Shaping a nanobody to fit a helical surface of ParM

A surface made of alanine, valine and leucine poses a particular chemical problem. These side chains are nonpolar, so burying them is favorable, but they are compact and a binder has to fit closely to reach them. This site on ParM, a chromosome segregation protein from Serratia, sets such residues along a helix, with a glutamate and lysines nearby that need polar partners or access to water. A second helix and a proline-rich loop complete the site.

Target sequence, which may be one domain of the protein: MPAPSKPGRLSAIQKDVLFLLASIEARGNDRPVPVATLLQMINRVRVESVFATNFRASCHTLGARQLVNTFRNEQRHLALMLTDNGRECAALIVAKRTQVS

Starting nanobody: QVQLVEYGGGSVQAGGYLRLSCVASGSISSINFMGWYRQAPGKERELVASITRRGWTAYADSVKGRFTISRDNAKNTVYLQMNSLKPEDTAVYYCAAFVSRGSNTFYWGQGTQVTVSS

Computed backbone of the complex, before any changes:
Amino acid sequence: MPAPSKPGRLSAIQKDVLFLLASIEARGNDRPVPVATLLQMINRVRVESVFATNFRASCHTLGARQLVNTFRNEQRHLALMLTDNGRECAALIVAKRTQVS
Amino acid sequence: QVQLVEYGGGSVQAGGYLRLSCVASGSISSINFMGWYRQAPGKERELVASITRRGWTAYADSVKGRFTISRDNAKNTVYLQMNSLKPEDTAVYYCAAFVSRGSNTFYWGQGTQVTVSS
């Protein structure tokens, strides 16, 4: 069986989404996270805001790559949760972003 | 609570090899990934290699093709095979484990010195 390798070709926004989802899970979250919440968190720290349409497209790409599951509530708001592959990918991102202890 | 103990550091000539091991104990079922970081004098600690629960690996560019991370789940041990060692690889190597459930917590070993002389 071939050894798994990390996915390539993730955009900075996609890496941020995976990182945030992993961090939220680490705090005990067990529910899908609304895309609007993720966008708010990302735009809080960025100089140039990410547009909602572009952000939703990036989230759908993560879904297509099977790194997240996508959900819609009764108001049809999009929400995400990591898949097992997404958690593996997020773990590599967390490892790379960790500096001095 | 996770405890990590590194083994296998030492001094070698350039072109040589070493194998580091890191034995994990405690609440190890909750570990998301384990990895090796290194810190040379006057430099910041940097990721060398990591391995996730499902076996996905990542390497620093400077060690790709020379270093291999692997895991033996039966022994709760992660290894770093370091081949074709260079003086630039001289550093203290630290094992790390990341636990995401319940908290976002890194656990660190005490470090093991690797010295590569020309």

Residues are numbered sequentially along each chain, without an antibody numbering scheme. All structures and effects on binding described here are computed, and none is measured.

In the starting model, the nanobody's Phe33, in the CDR1 loop, rests on target Ala91, Val94 and Ala95. From CDR2, Thr52 and Arg54 hydrogen-bond to target Glu88, while Trp56 lies between that helix and the target's N-terminal loop. In CDR3, Phe98 and Phe106 meet target Val94, and the backbone of Gly102 bonds to that of target Ala26. Each variant is made from the best design so far, called the working design, and is compared with it. All substitutions are in the nanobody.

The first variant has glycine in place of Ser103 and methionine in place of Asn104, and it is predicted to improve binding greatly. Both original CDR3 residues only graze the target. Gly103 now forms a backbone-to-backbone hydrogen bond with target Ala26, and Met104 lies against target Ser23 and Ala26. Glycine may let the loop approach more closely while methionine supplies a flexible nonpolar surface, although their contributions cannot be separated. Both substitutions enter the working design.

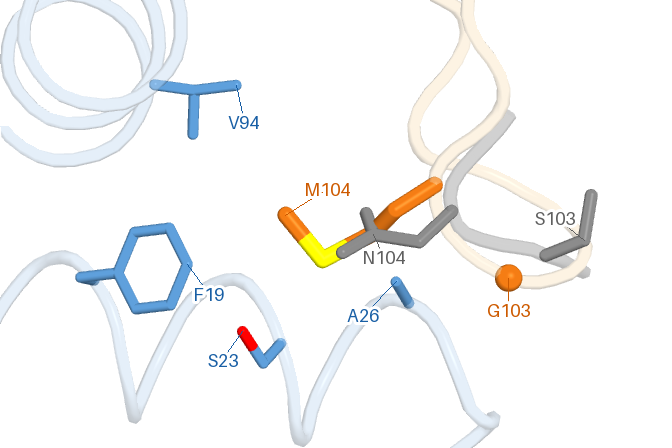
Glycine in place of Ser103 and methionine in place of Asn104, with old side chains in gray, new in orange, and target Phe19, Ser23, Ala26 and Val94 in blue. Dashes in these pictures mark polar contacts in a single prediction; the text goes by what most predictions agree on, which may be fewer bonds.

With aspartate in place of Ala58 and arginine in place of Gly102, the nanobody comes out far behind in the prediction. Ala58, in CDR2, sits at the edge of target Leu92, and Gly102 makes a backbone hydrogen bond with target Ala26. The variant cannot be placed reliably on the target, so its contacts are unknown. A charge beside leucine could be costly, as could lost flexibility in CDR3. Neither substitution is kept.

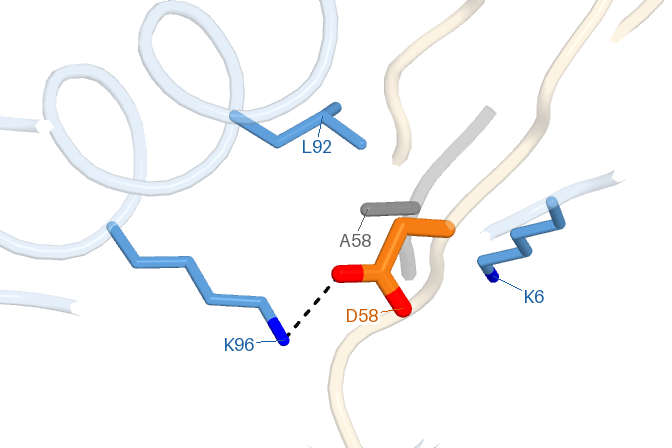
Aspartate in place of Ala58, with target Lys6, Leu92 and Lys96.

Serine in place of Arg54, together with glycine in place of Ser100, is predicted to impair binding severely. In the working design, Arg54 forms a salt bridge with target Asp84, a hydrogen bond with Asn85 and a backbone hydrogen bond with Glu88. Ser100, in CDR3, just brushes target Ala22 and Ala26. No dependable complex emerges to show whether the shorter side chain or a looser loop is responsible, and the pair is dropped.

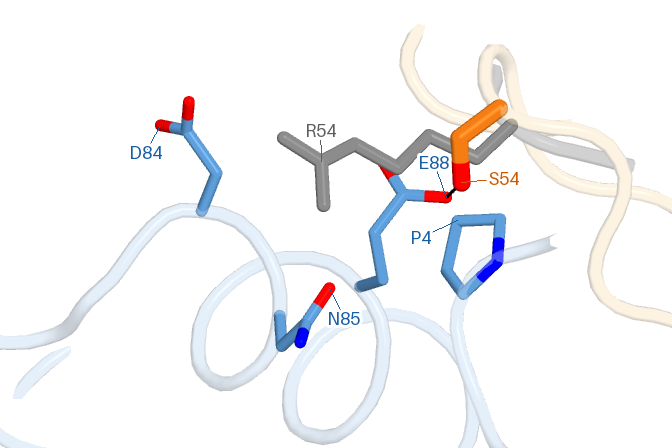
Serine in place of Arg54, with target Pro4, Asp84, Asn85 and Glu88.

Next come asparagine in place of Arg53 and isoleucine in place of Trp56, which put the variant far behind in the prediction. Arg53 has little contact with target Glu88, but Trp56 spans target Ser5, Lys6 and Pro7 in the loop and Asn85, Glu88, Cys89 and Leu92 in the helix. Isoleucine probably cannot cover the area of a broad indole ring, though the variant's position is too uncertain to confirm this. The working design stands.

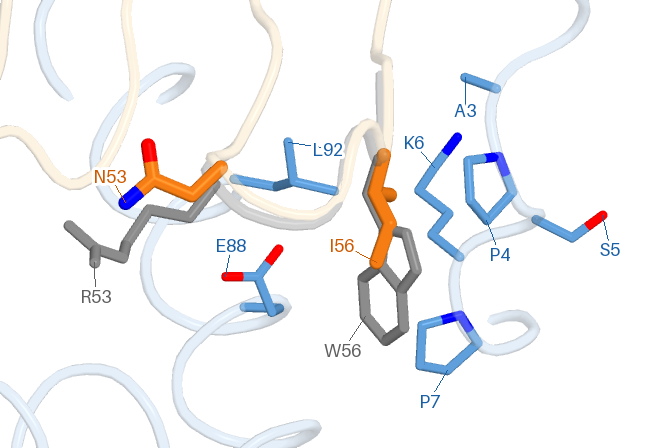
Isoleucine in place of Trp56 and asparagine in place of Arg53, laid onto the earlier design's pose, with target Ala3 to Pro7, Glu88 and Leu92.

Tyrosine in place of Phe33 and asparagine in place of Arg101 are predicted to impair binding sharply. Phe33 faces the nonpolar target residues Ala91, Val94 and Ala95, whereas Arg101 in CDR3 only skims target Ala26. The new contacts are unresolved, but a tyrosine hydroxyl on this patch might give up water without gaining a partner. Both substitutions are set aside.

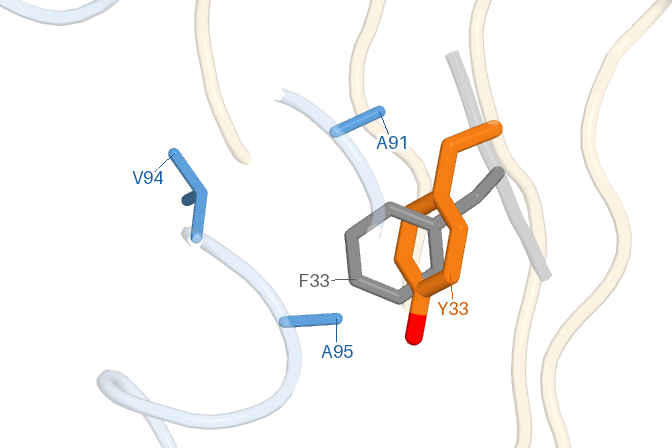
Tyrosine in place of Phe33, with target Ala91, Val94 and Ala95.

A variant with histidine in place of Arg54 and tyrosine in place of Phe106 comes out far behind in the prediction. Histidine is unlikely to reproduce arginine's salt bridge to target Asp84, and tyrosine adds a polar group to a ring that rests on target Val94 and Thr98. Without a trustworthy model of the complex, neither can be singled out, and neither is retained.

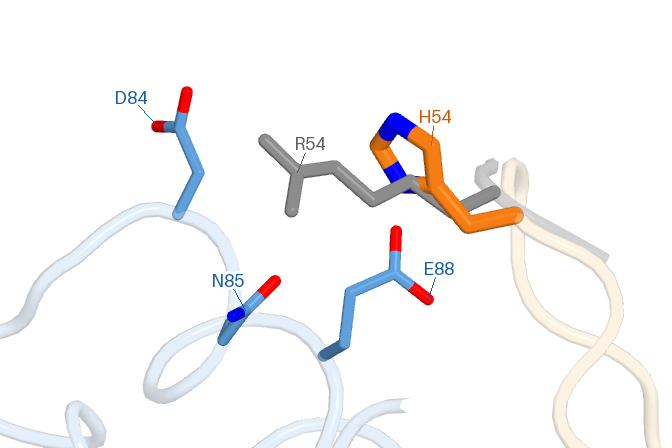
Histidine in place of Arg54, with target Asp84, Asn85 and Glu88.

Putting proline in place of Thr52 and leucine in place of Met104 is predicted to impair binding greatly. Thr52 hydrogen-bonds to target Glu88 and touches Leu92, and proline has neither a hydroxyl nor a backbone NH to donate. Branched leucine may also fit target Ser23 and Ala26 less easily than methionine does. These remain inferences because the variant finds no well-defined position, and the working design is unchanged.

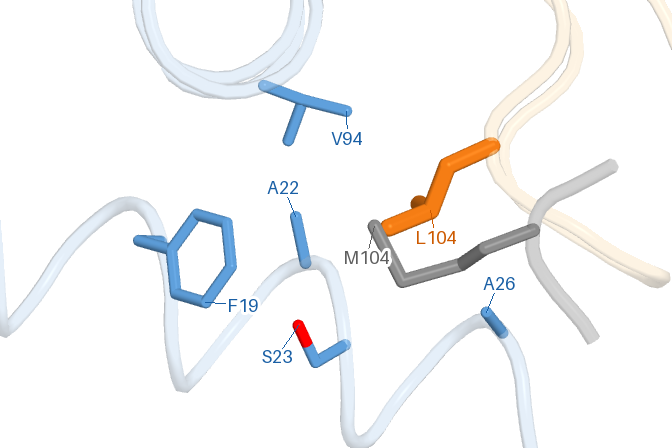
Leucine in place of Met104, with target Phe19, Ala22, Ser23, Ala26 and Val94.

Methionine in place of Arg54 and histidine in place of Phe106 leave predicted binding about the same. Met54 gives up the links to target Asp84 and Asn85, but lies against Pro4 and Glu88 and keeps the backbone bond to Glu88. His106 trades contact with target Val94 for a hydrogen bond to Thr98. The salt bridge therefore looks dispensable in this setting, although gains and losses could be cancelling. With no clear advantage, the variant is not adopted.

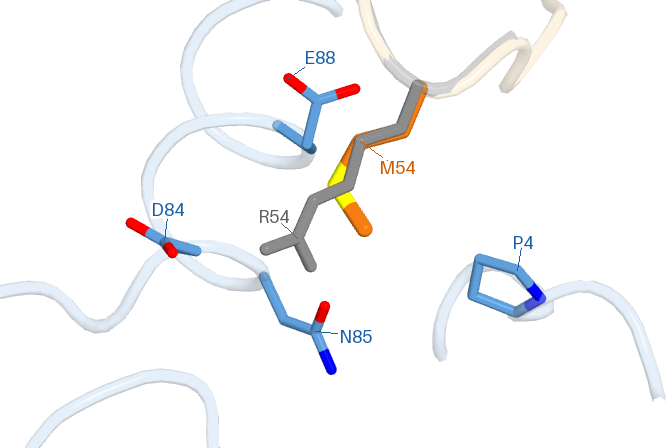
Methionine in place of Arg54, with target Pro4, Asp84, Asn85 and Glu88.

Given glycine in place of Thr52 and valine in place of Gly103, the design falls far behind in the prediction. One substitution removes the hydroxyl next to target Glu88 and the packing against Leu92. The other puts a branched side chain where the backbone bonds to target Ala26. Either could explain why no reliable bound arrangement appears, and both are discarded.

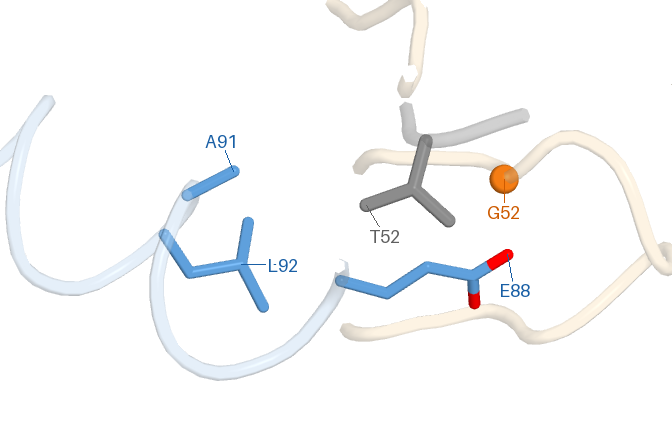
Glycine in place of Thr52, with target Glu88, Ala91 and Leu92.

Phenylalanine in place of Arg54, paired with histidine in place of Trp56, is predicted to impair binding heavily. Phenylalanine's side chain offers no polar partner to target Asp84 or Glu88, and histidine is a smaller, more polar ring with which to bridge the target's loop and helix. The model leaves the new contacts undetermined, and the working design stays.

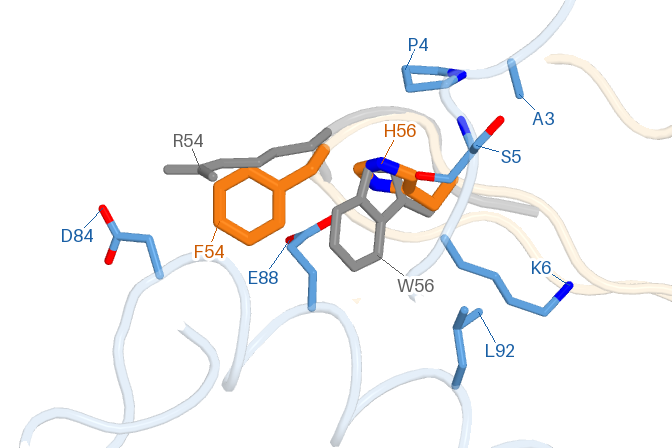
Histidine in place of Trp56 and phenylalanine in place of Arg54, laid onto the earlier design's pose, with target Ala3 to Lys6, Asp84, Glu88 and Leu92.

The variant carrying tryptophan in place of Phe33 and phenylalanine in place of Tyr59 comes out behind by a wide margin in the prediction. Tyr59, in CDR2, scarcely reaches target Lys96, while Phe33 lies directly on the target helix around Ala91 and Ala95. A larger ring might hold the two proteins apart there, but no credible complex is available to check this. The pair is rejected.

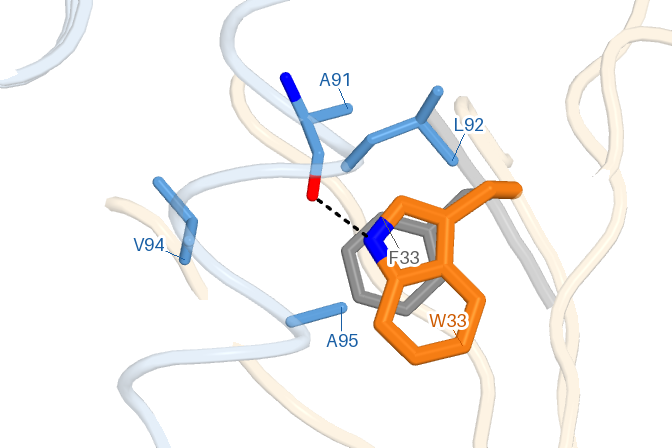
Tryptophan in place of Phe33, with target Ala91, Leu92, Val94 and Ala95.

Leucine in place of Gly103 and histidine in place of Phe106 are predicted to impair binding severely. The nanobody shifts on the target, and Leu103 meets target Ala91 and Val94 instead of bonding to Ala26. His106 keeps only a faint contact with target Thr98. Elsewhere, Phe33 and Phe98 lose target Val94, and Trp56 loses target Leu92. Since His106 is tolerated alongside Met54, the added bulk at position 103 is the likelier cause. Neither substitution is carried forward.

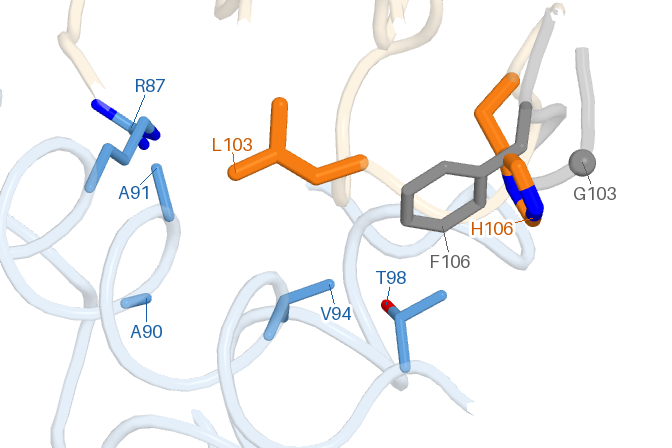
Leucine in place of Gly103 and histidine in place of Phe106, with the old binder laid onto the new pose, beside target Arg87, Ala90, Ala91, Val94 and Thr98.

In CDR2, asparagine in place of Gly55 and phenylalanine in place of Ala58 come out behind in the prediction. Asn55, like the glycine, hardly engages the target. Phe58 rests on target Lys96, where alanine only approaches Leu92, and Trp56 gains a hydrogen bond to the backbone of target Pro4. However, Gly103 loses its bond to target Ala26, which suggests that gains in one loop can be outweighed by a loss in another. The working design is retained.

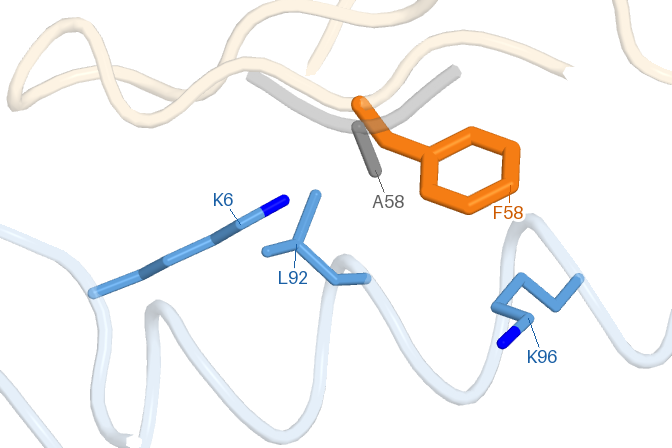
Phenylalanine in place of Ala58, with target Lys6, Leu92 and Lys96.

Arginine in place of Ser50, with isoleucine in place of Thr57, is predicted to impair binding. Both original CDR2 residues touch the target only lightly. Arg50 presses against target Leu92 but brings its positive charge close to Lys6, and Ile57 makes no lasting contact. Asn32 and Arg53 gain contacts with target Ala91 and Glu88 respectively, yet Phe33 exchanges target Ala91 and Val94 for Leu92, and framework Tyr37 loses its hydrogen bond to the backbone of target Ala95. Repulsion and disturbed packing plausibly account for the result, and the variant is dropped.

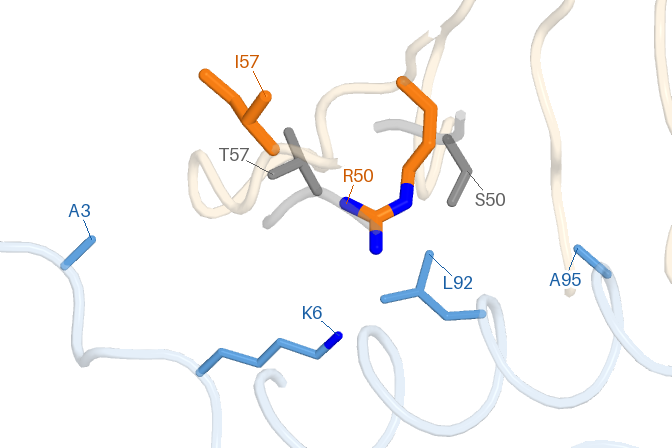
Arginine in place of Ser50 and isoleucine in place of Thr57, with target Ala3, Lys6, Leu92 and Ala95.

With isoleucine in place of Phe33 and glutamate in place of Trp56, the prediction puts the variant far behind. The rings covering target Ala91 and Leu92 are both gone, and a negative charge is introduced at a position next to target Glu88. That charge may be unfavorable, but the complex is poorly defined and isoleucine's own effect remains unknown. Neither is kept.

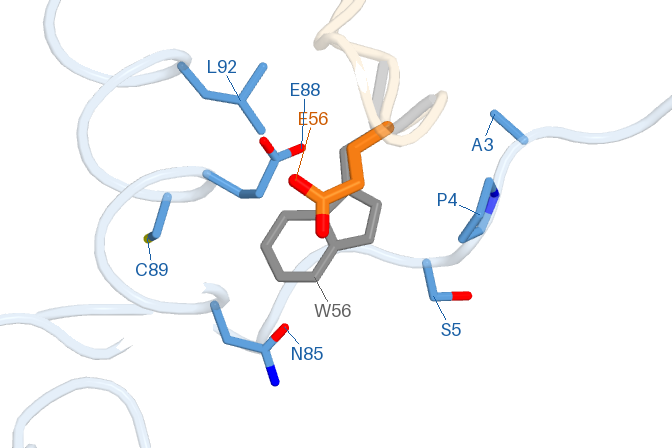
Glutamate in place of Trp56, laid onto the earlier design's pose, with target Ala3 to Ser5, Asn85, Glu88, Cys89 and Leu92.

Isoleucine in place of Trp56 and alanine in place of Ser100 are predicted to impair binding greatly. No convincing placement results, as with the earlier Ile56 variant. Losing the indole between the target's loop and helix is the simplest reading, although Ser100 could matter for loop shape despite its slight contact with target Ala22 and Ala26. The working design keeps both original residues.

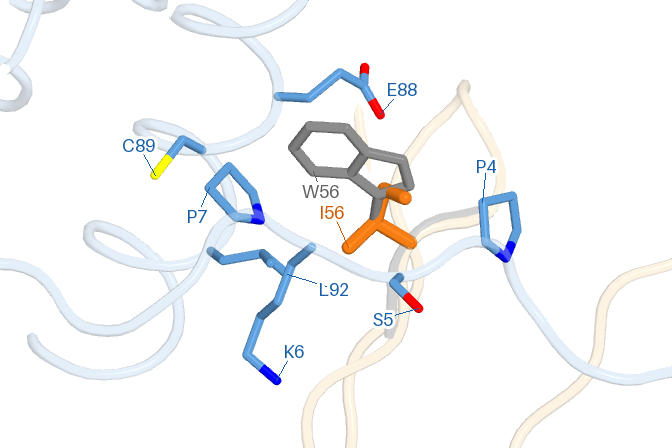
Isoleucine in place of Trp56, laid onto the earlier design's pose, with target Pro4 to Pro7, Glu88, Cys89 and Leu92.

Tryptophan in place of Ala58 and glycine in place of Phe106 leave the nanobody far behind in the prediction. This adds bulk near target Leu92 and removes the ring that covers target Val94 and Thr98. Crowding and lost packing are both possible, and the variant's uncertain position does not distinguish them. It is set aside.

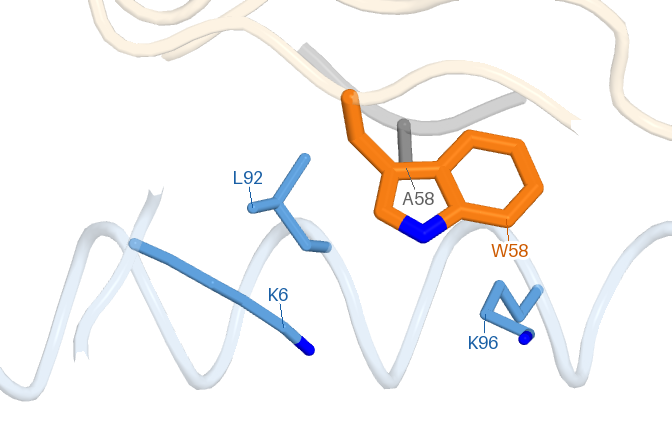
Tryptophan in place of Ala58, with target Lys6, Leu92 and Lys96.

Leucine in place of Phe33, together with serine in place of Arg54, is predicted to improve binding greatly. Leu33 keeps target Ala91 and Ala95 and exchanges Val94 for Leu92. Ser54 gives up target Asp84 and Asn85, but keeps the backbone bond to Glu88 and adds a side-chain hydrogen bond to it. Phe98 also gains target Ala91, and Met104 gains target Ala22, suggesting that smaller side chains let the surfaces settle together. Ser54 also appears in a variant that falls far behind, alongside Gly100, so the credit belongs to this pair as a whole. Both substitutions are kept.

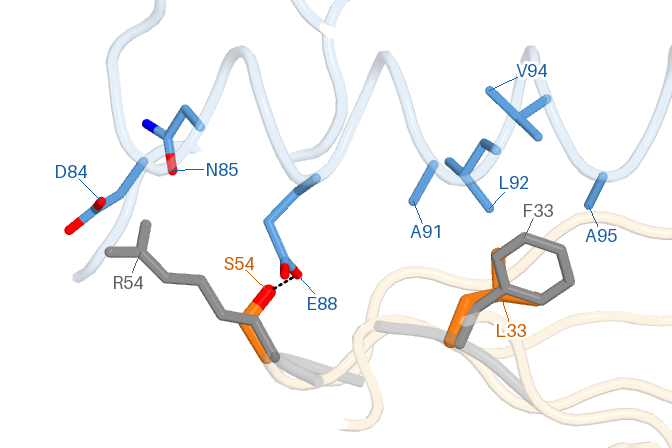
Serine in place of Arg54 and leucine in place of Phe33, with target Asp84, Asn85, Glu88, Ala91, Leu92, Val94 and Ala95.

The best design overall carries Leu33, Ser54, Gly103 and Met104. It comes out far ahead of the starting nanobody in the prediction, with a confidently modelled interface.

Final sequence: QVQLVEYGGGSVQAGGYLRLSCVASGSISSINLMGWYRQAPGKERELVASITRSGWTAYADSVKGRFTISRDNAKNTVYLQMNSLKPEDTAVYYCAAFVSRGGMTFYWGQGTQVTVSS

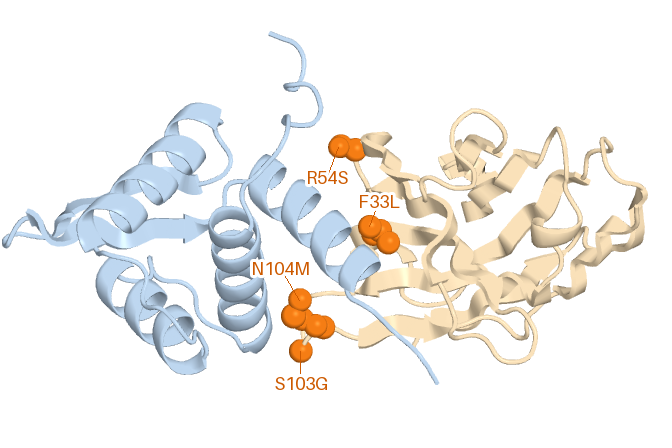
The whole final complex, with the target in pale blue, the nanobody in pale orange and the side chains that differ from the start as orange spheres.

The predictions favor a binder that covers the target helix from Ala91 to Ala95 with closely fitting nonpolar side chains: leucine at position 33, supported by Phe98 and Phe106. Framework Tyr37 bonds to the backbone of target Ala95, Leu47 meets Ala95 and Lys96, and Arg45 and Trp108 contact target Val100. Around target Glu88, they favor small hydrogen-bond donors, Thr52 and, in company with Leu33, Ser54. They also favor a broad tryptophan at 56 to bridge the target's helix and N-terminal loop, beside the backbone bond from Thr57 to target Lys6. At the other target helix, the preferred pairing is glycine at 103 for the backbone bond to Ala26 and flexible methionine at 104 across Ala22, Ser23 and Ala26.

The predictions argue against larger rings at 33, losing the hydroxyl at 52, smaller or acidic side chains at 56, bulk or negative charge at 58, bulk at 103, and positive charge near target Lys6. Because the substitutions come in pairs, each of these cautions is an inference about one position drawn from the behavior of two.